# A minibinder against a Christensenella Imm33 domain protein

An isoleucine on a loop of the target, touched by several side chains of one binder helix, was the landmark of this site. The target was an immunity protein Imm33 domain-containing protein from Christensenella, and the binder was a 69-residue minibinder.

Target sequence: MEQQKIYFRDLKIRTDLQVKNPDCGCVVSDRISVDGYEIGIMYRDFPIPGTMDSGWVFLAGDEDTTYMNTPGNTAAFPLSTICSYDPAVLPFLDADYETAFIREKNGKFAKAGHFFDEE

Starting binder: MALRMREAAAGFRKARKAVRKYVAAHPGVDLSKVSIDELLRWFEENVPGFDEEIFRNHLELARRIFRPR

This is the structural model for those sequences.
């Protein structure tokens, strides 16, 4: 069985996916957009009012604090781009603010606890 | 797993919260028209725990989100 990566520069945007807010923006780790990794974790924070911010952030799951805080290791994309890359995210895009989801071994996302919990 | 990723993302979450605080203090503001340096100076004065490098990175991303096309 051949395994193939899809890179954002080669990605064709799928208009048939019925994304509600396709032009709203999200943050994507360069692990995904540049290195071709699968999305391993995604979370939705409160959007910045008055902007195209969806509140969504998509990460591969191996990023550490140094990686996330290094300029240039993340970038913004329309939701339509991330949905075309990985349609498995579609059922979760209406999730409440301050929720997080981790991809399970079966390829489907499941709600994760403790991401937004405060001590 | 989720706890480790919470720690890795903490800087972005703090920076997003700070930008939301700025917008709340400036009704009707167009963030695409506000210089990054102006935002950073405001954060220095108004946001506990401000970290310029982390916040600058997030602000550059936010400007692209505001009308990504």
């Amino acid at each position: 069985m051949e395994q193939q990566k899809i890179y954002f520069r080669d990605l064709k945007i799928r208009t048939d996916l019925q994304v509600k807010n396709p032009d709203c923006g999200c943050v994507v780790s360069d692990r995904i957009s540049v290195d071709g990794y699968e999305i391993g974790i995604m979370y939705r924070d409160f959007p910045i009012p008055g902007t195209m911010d969806s509140g969504w952030v998509f990460l591969a799951g191996d990023e550490d604090t140094t990686y996330m805080n290094t300029p240039g290791n993340t970038a913004a994309f329309p939701l339509s781009t991330i949905c075309s890359y990985d349609p498995a995210v579609l059922p979760f895009l209406d999730a409440d603010y301050e929720t997080a989801f981790i991809r399970e071994k079966n390829g489907k996302f499941a709600k994760a606890g403790h991401f937004f919990d405060e001590e | 797993m989720a706890l480790r990723m919470r720690e890795a993302a903490a800087g972005f979450r703090k920076a997003r919260k700070a930008v939301r605080k700025y917008v709340a203090a400036h009704p009707g503001v167009d963030l695409s028209k506000v210089s990054i340096d102006e935002l950073l100076r405001w954060f220095e004065e108004n946001v506990p725990g401000f970290d310029e490098e982390i916040f600058r990175n997030h602000l550059e991303l936010a400007r692209r989100i505001f009308r990504p096309r």

All structures were predicted, and each effect came from comparing computed interfaces, not from measurement.

Binder helix 1 ran from target G61 past Y43 to that isoleucine, I48, while helix 3 lay along target N69, P71, V27 and A76. Each candidate carried one binder substitution and was compared with the reference, the best design up to that point.

## Helix 3 and the tail

L61A shortened a helix 3 leucine that had rested against target V27, T74 and A75. The modeled complex suggested tighter binding than with the starting design, and this candidate became the reference. Binder A61 still touched target T74 and formed a backbone hydrogen bond with target A76. The small side chain probably let the main chains approach each other.

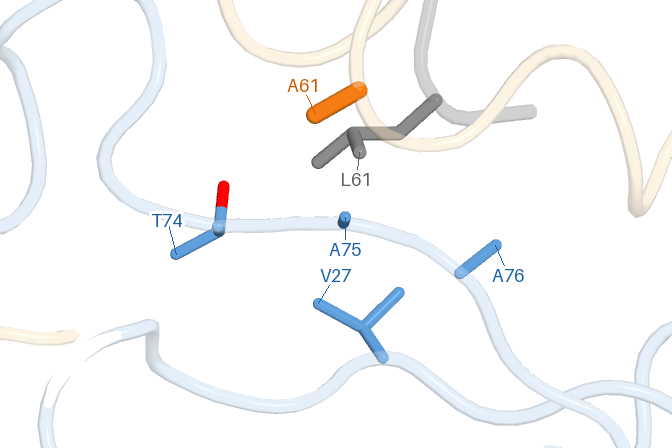
L61A with target V27, T74, A75 and A76, showing the old side chain in gray, the new one in orange and target residues in blue. Each close-up shows one of several predicted models, with close polar atoms joined by dashes; only those that persist from model to model count as bonds in the text.

A62Y enlarged the neighboring alanine, which had only grazed target V27 and A76. Introduced into the reference, it produced a predicted loss in binding. The tyrosine lay against target V27, but binder A61 left target T74 and binder F66 left target I48. The ring may have wedged helix 3 out of position.

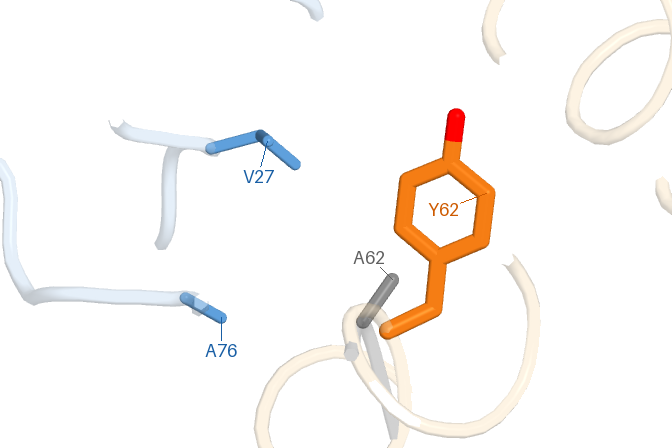
A62Y beside target V27 and A76.

I65W replaced an isoleucine nestled among target G25, C26, D53 and A76, its backbone bonded to target M52. As far as predicted binding went, this was detrimental. Tryptophan kept the backbone bond and reached target F77 and P78, but gave up C26 and D53. It was probably too large for the original niche.

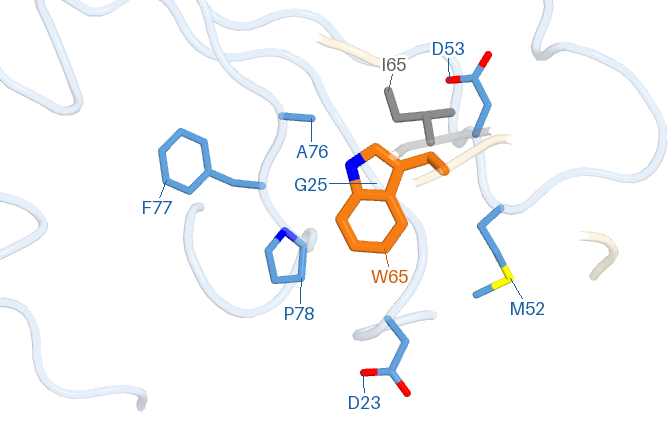
I65W with target G25, M52, D53, A76, F77 and P78.

R69M changed the binder's terminal arginine, which had touched target M52 and hydrogen-bonded to the backbone of target G50, T51 and D53. The modeled complex was likely no tighter or looser than the reference. Methionine retained the G50 bond and the M52 contact, so the lost bonds to T51 and D53 seemed to contribute little.

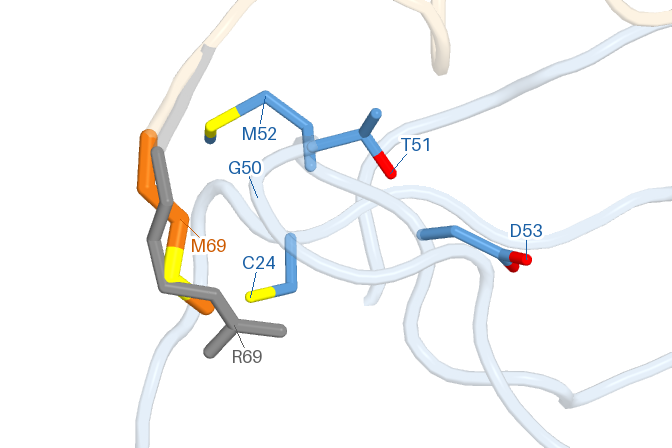
R69M near target G50, T51, M52 and D53.

## Around the target's I48 loop

V19W put an indole in place of a helix 1 valine that had leaned on target I48. For binding to the target, the substitution was predicted to be strongly detrimental. Tryptophan still touched I48, but binder A61 lost both its contact with target T74 and its backbone bond to target A76, and binder F12 left target V57. Bulk on helix 1 may have tilted the binder enough to unseat helix 3.

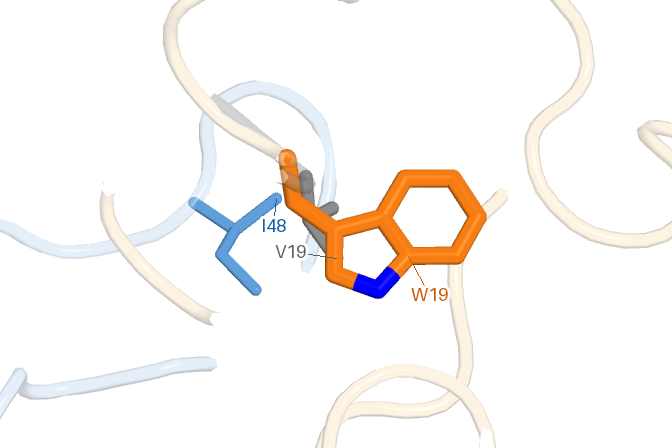
V19W next to target I48.

F66Q exchanged a helix 3 phenylalanine, also in contact with target I48, for a polar amide. The model suggested looser binding than with the reference. Glutamine turned up beside target F77, with a backbone bond to target A76, while binder V19 and R20 came away from target I48. Such different partners implied a shifted pose, perhaps because the ring had helped to locate the binder against the loop.

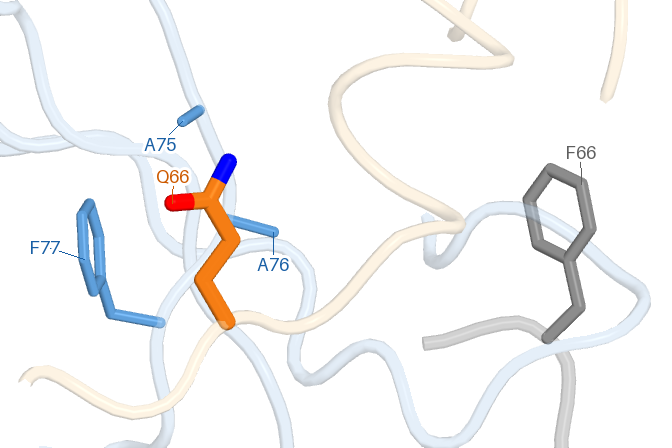
F66Q with target A75, A76 and F77, the old binder laid onto the new pose.

## From the target's T74 strand to its M52 loop

A61M placed a long, flexible side chain where alanine had touched target T74 and bonded to the backbone of target A76. In the reference, it produced a computed loss in binding. Methionine met target V27, T74 and A75, as the original leucine had, and likewise lacked the A76 bond. Extra side-chain contact apparently could not repay the loss of a close backbone approach.

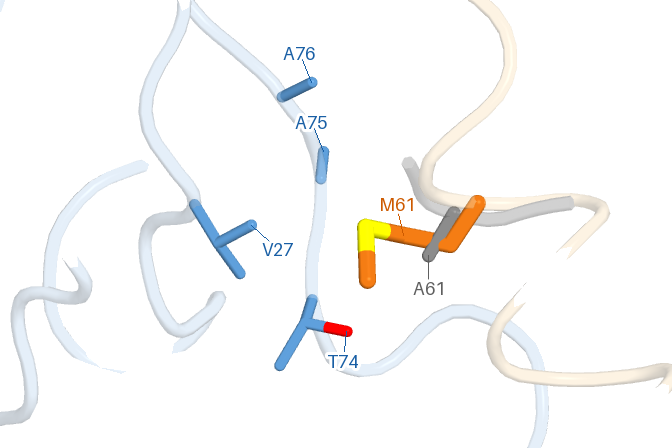
A61M with target V27, T74, A75 and A76.

A61F put a rigid ring at the same alanine, opposite target T74 and A76. Its effect on predicted binding was detrimental. Phenylalanine also covered target V27, T74 and A75 without the backbone bond. Branched, flexible and aromatic residues had now all ranked below alanine, which pointed to size as the likely problem.

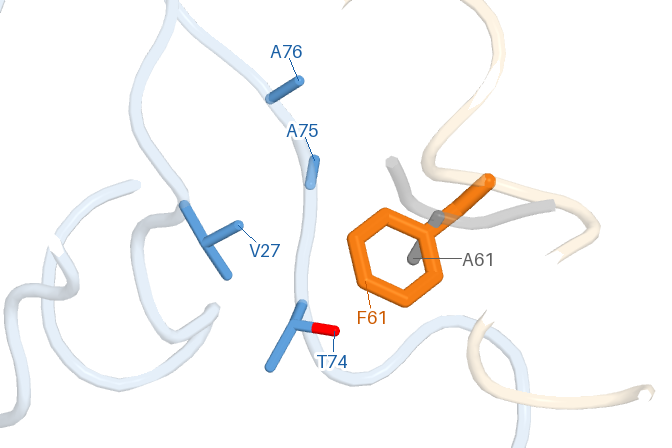
A61F with target V27, T74, A75 and A76.

R67Y altered a tail arginine whose main chain had hydrogen-bonded to that of target M52. The resulting complex was likely looser than the reference, according to the model. Tyrosine found no lasting partner, and the backbone bond from binder L65's position, then an isoleucine, to target M52 also disappeared. Since these were main-chain bonds, the side chain probably acted by changing the path of the tail.

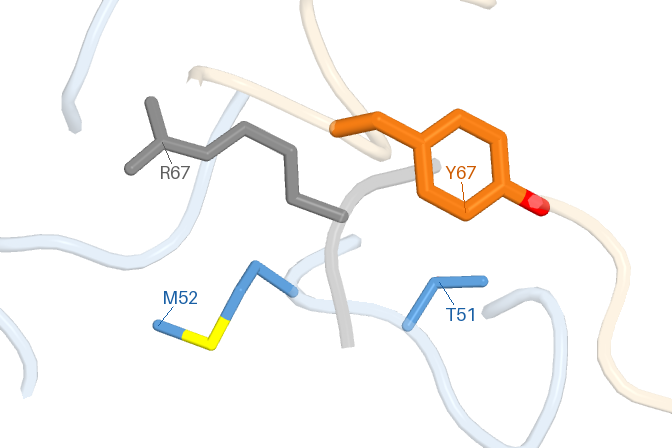
R67Y near target T51 and M52.

F66Y added a hydroxyl to the ring that lay against target I48. For predicted binding, it was neutral. Tyrosine kept I48 and also reached target D53, while contacts elsewhere were both gained and lost. Set beside the glutamine result, this suggested that a polar group was acceptable here as long as the ring remained.

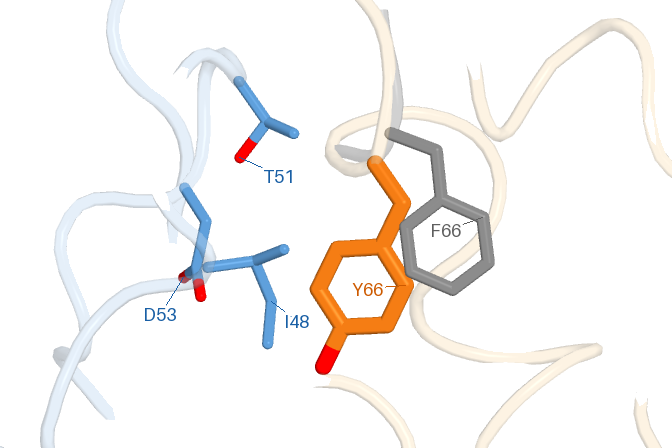
F66Y with target I48, T51 and D53.

## The target's sheet and adjoining helix

E7W replaced a helix 1 glutamate that had only brushed target T65. The modeled complex suggested no change in binding. Tryptophan made equally little contact with T65, so the position probably lay too far to the side for a large hydrophobic group to be buried.

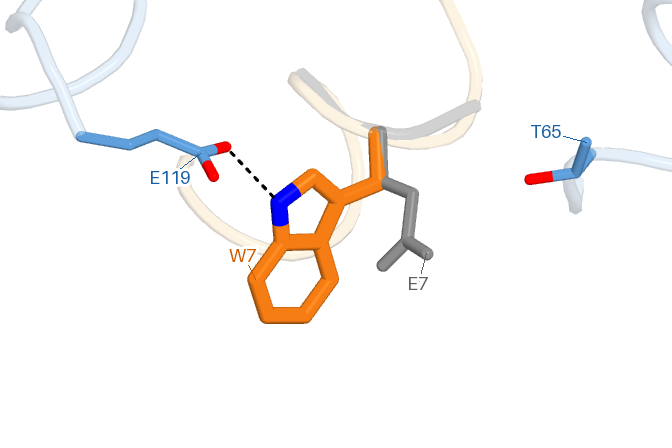
E7W with target T65 and E119.

A9L extended an alanine that had sat against target Y43. Introduced into the reference, it produced no net change in predicted binding. Leucine added target L59 and F115, but binder M1 lost target I102 and binder L3 lost target H114. Better local packing may have been offset at the binder's N terminus.

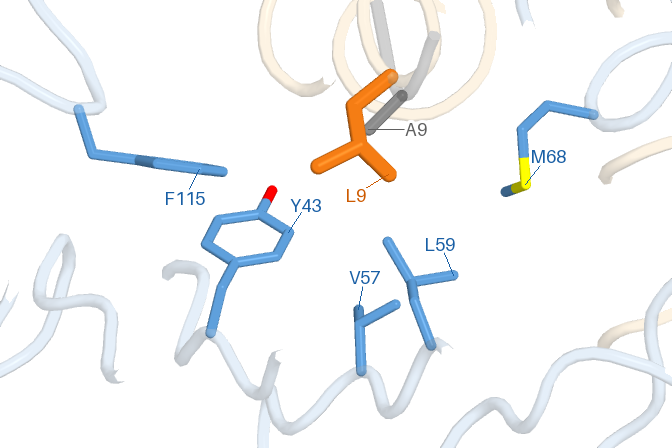
A9L among target Y43, V57, L59, M68 and F115.

N57K lengthened and charged a helix 3 residue that had hydrogen-bonded to the backbone of target N69 and touched target P71. As far as modeled binding went, it was detrimental. Lysine contacted both residues without the hydrogen bond, and binder I54 lost touch with N69. The short amide seemed better suited to reaching that backbone.

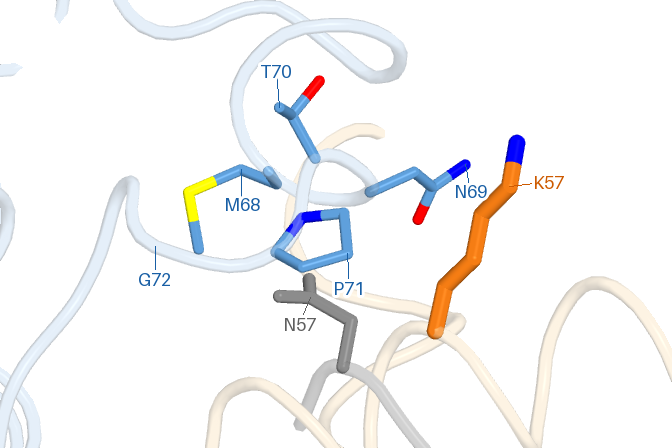
N57K beside target M68, N69, T70 and P71.

F12L trimmed a helix 1 phenylalanine that had contacted target V27 and V57. The predicted complex was likely tighter than the reference, and L61A+F12L was carried forward. Leucine kept only V57, while binder R16 gained a salt bridge to target D45 and a hydrogen bond to the backbone of target F46. A smaller hydrophobic residue may have let helix 1 settle into a better position for these polar contacts.

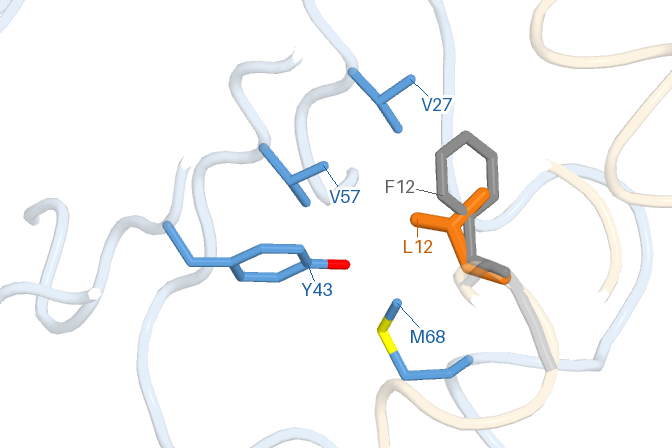
F12L with target V27, Y43, V57 and M68.

## Around target M52 and D53

R69M was tried again in the new reference, where the arginine touched target M52 and shared a backbone bond with target G50. For binding to the target, it was computed to be neutral. Methionine lay against target T51 and M52 without the G50 bond. In both backgrounds, the terminal side-chain charge appeared dispensable.

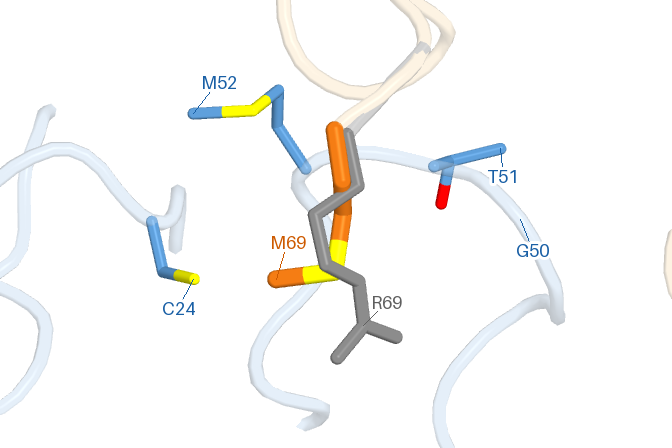
R69M with target C24, G50, T51 and M52.

R16W removed the arginine that had formed salt bridges with target D45 and D53 and bonded to the backbone of target F46. The model suggested that binding was unchanged. Tryptophan rested on target I48 and hydrogen-bonded to D53, while binder R13 took up a salt bridge with D45. New packing and a neighboring arginine probably compensated for the missing charge.

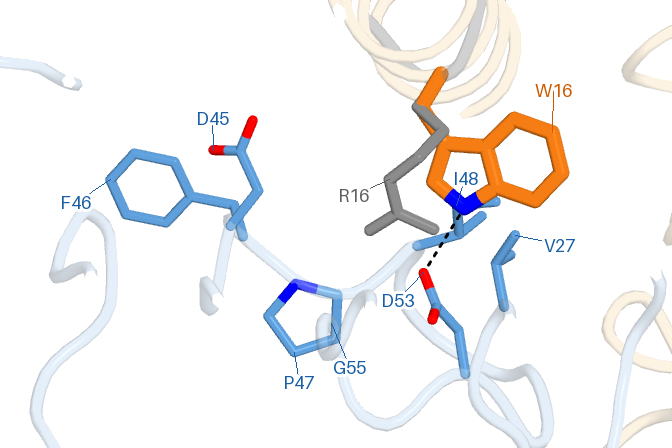
R16W with target D45, F46, I48 and D53.

I65L moved the branch point of the side chain lodged among target G25, C26, D53 and A76. It produced a predicted gain in binding, making L61A+F12L+I65L the reference. Leucine had the same partners and the same backbone bond to target M52, so the contacts did not explain the gain. A subtly better fit was one possibility.

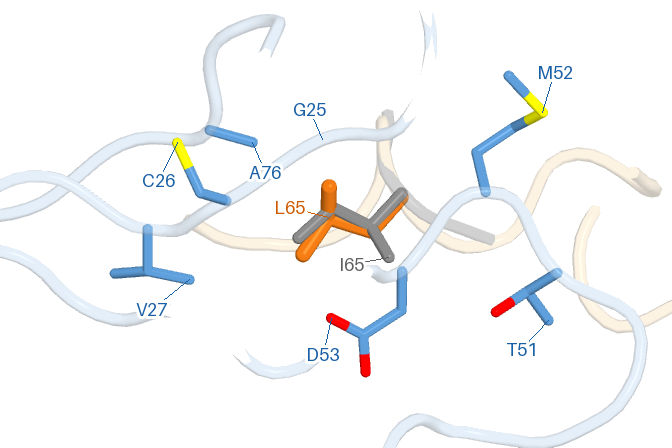
I65L among target G25, C26, M52, D53 and A76.

R16K kept the positive charge of the arginine that had engaged target D45, F46 and D53. In terms of expected binding, it was neutral. Lysine held the D53 salt bridge and touched target I48, but lost D45 and F46. Arginine, tryptophan and lysine all made a polar contact with D53, which may have been why they fared alike.

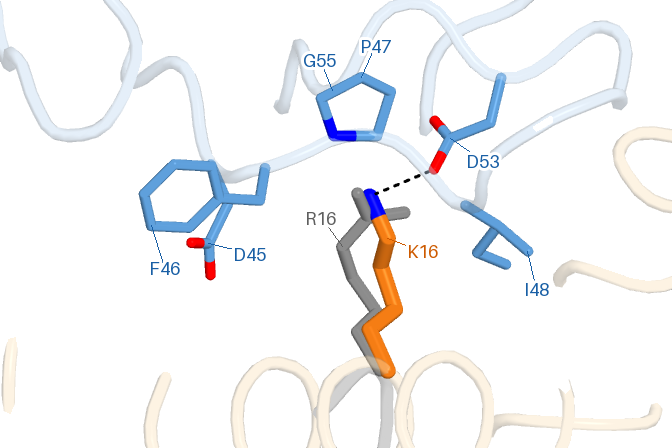
R16K with target D45, F46, I48 and D53.

## The start of helix 1

R4P replaced an arginine that had hydrogen-bonded to the backbone of target G61. The modeled complex was likely no different in strength from the reference. Proline made no persistent target contact, suggesting that this peripheral bond mattered little. Proline is also generally easier to accommodate in a helix's first turn than in its middle.

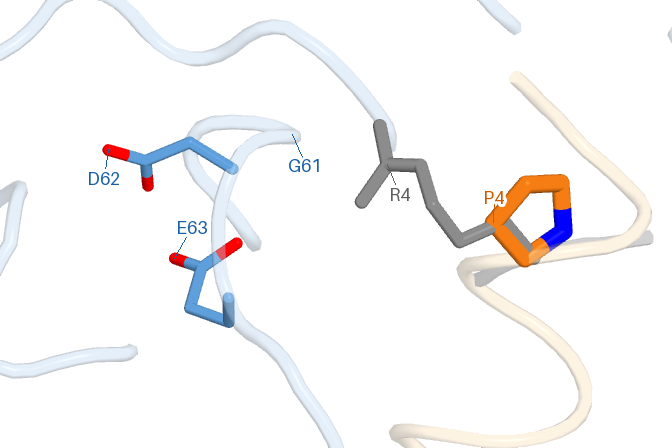
R4P near target G61, D62 and E63.

## The whole interface

The best design was L61A+F12L+I65L, whose predicted binding ranked far above that of the start and whose interface was modeled with confidence.

Final binder: MALRMREAAAGLRKARKAVRKYVAAHPGVDLSKVSIDELLRWFEENVPGFDEEIFRNHLEAARRLFRPR

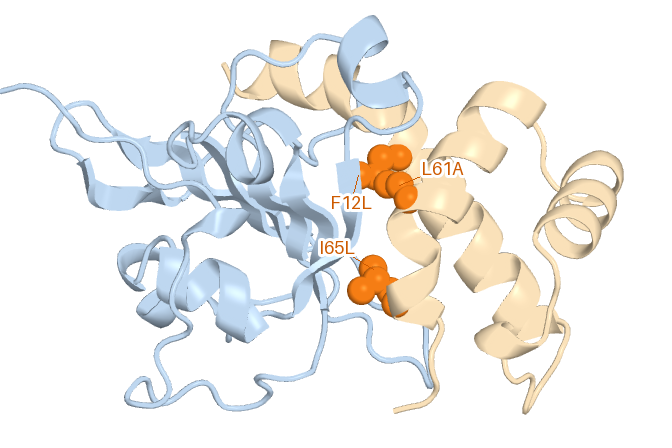
The final complex, with the target in pale blue, the binder in pale orange and the side chains changed by L61A+F12L+I65L as orange spheres.

The predictions favored modest hydrophobic side chains and close backbone contact. On binder helix 3, this meant alanine at 61, allowing a main-chain bond to target A76, and leucine at 65 beside target G25 and C26. They also favored asparagine at 57 for the backbone of target N69 and an aromatic ring at 66 against target I48. In the tail, arginine at 67 preserved the backbone pairing with target M52.

On binder helix 1, the models preferred leucine at 12 against target V57 and valine at 19 against target I48. Position 16 accepted different side chains that offered target D53 a polar partner, and the substitutions tried at binder positions 4, 7, 9 and 69 made little difference. The predictions argued against added bulk at 61, 62, 65 and above all 19, and against lysine at 57, glutamine at 66 and tyrosine at 67.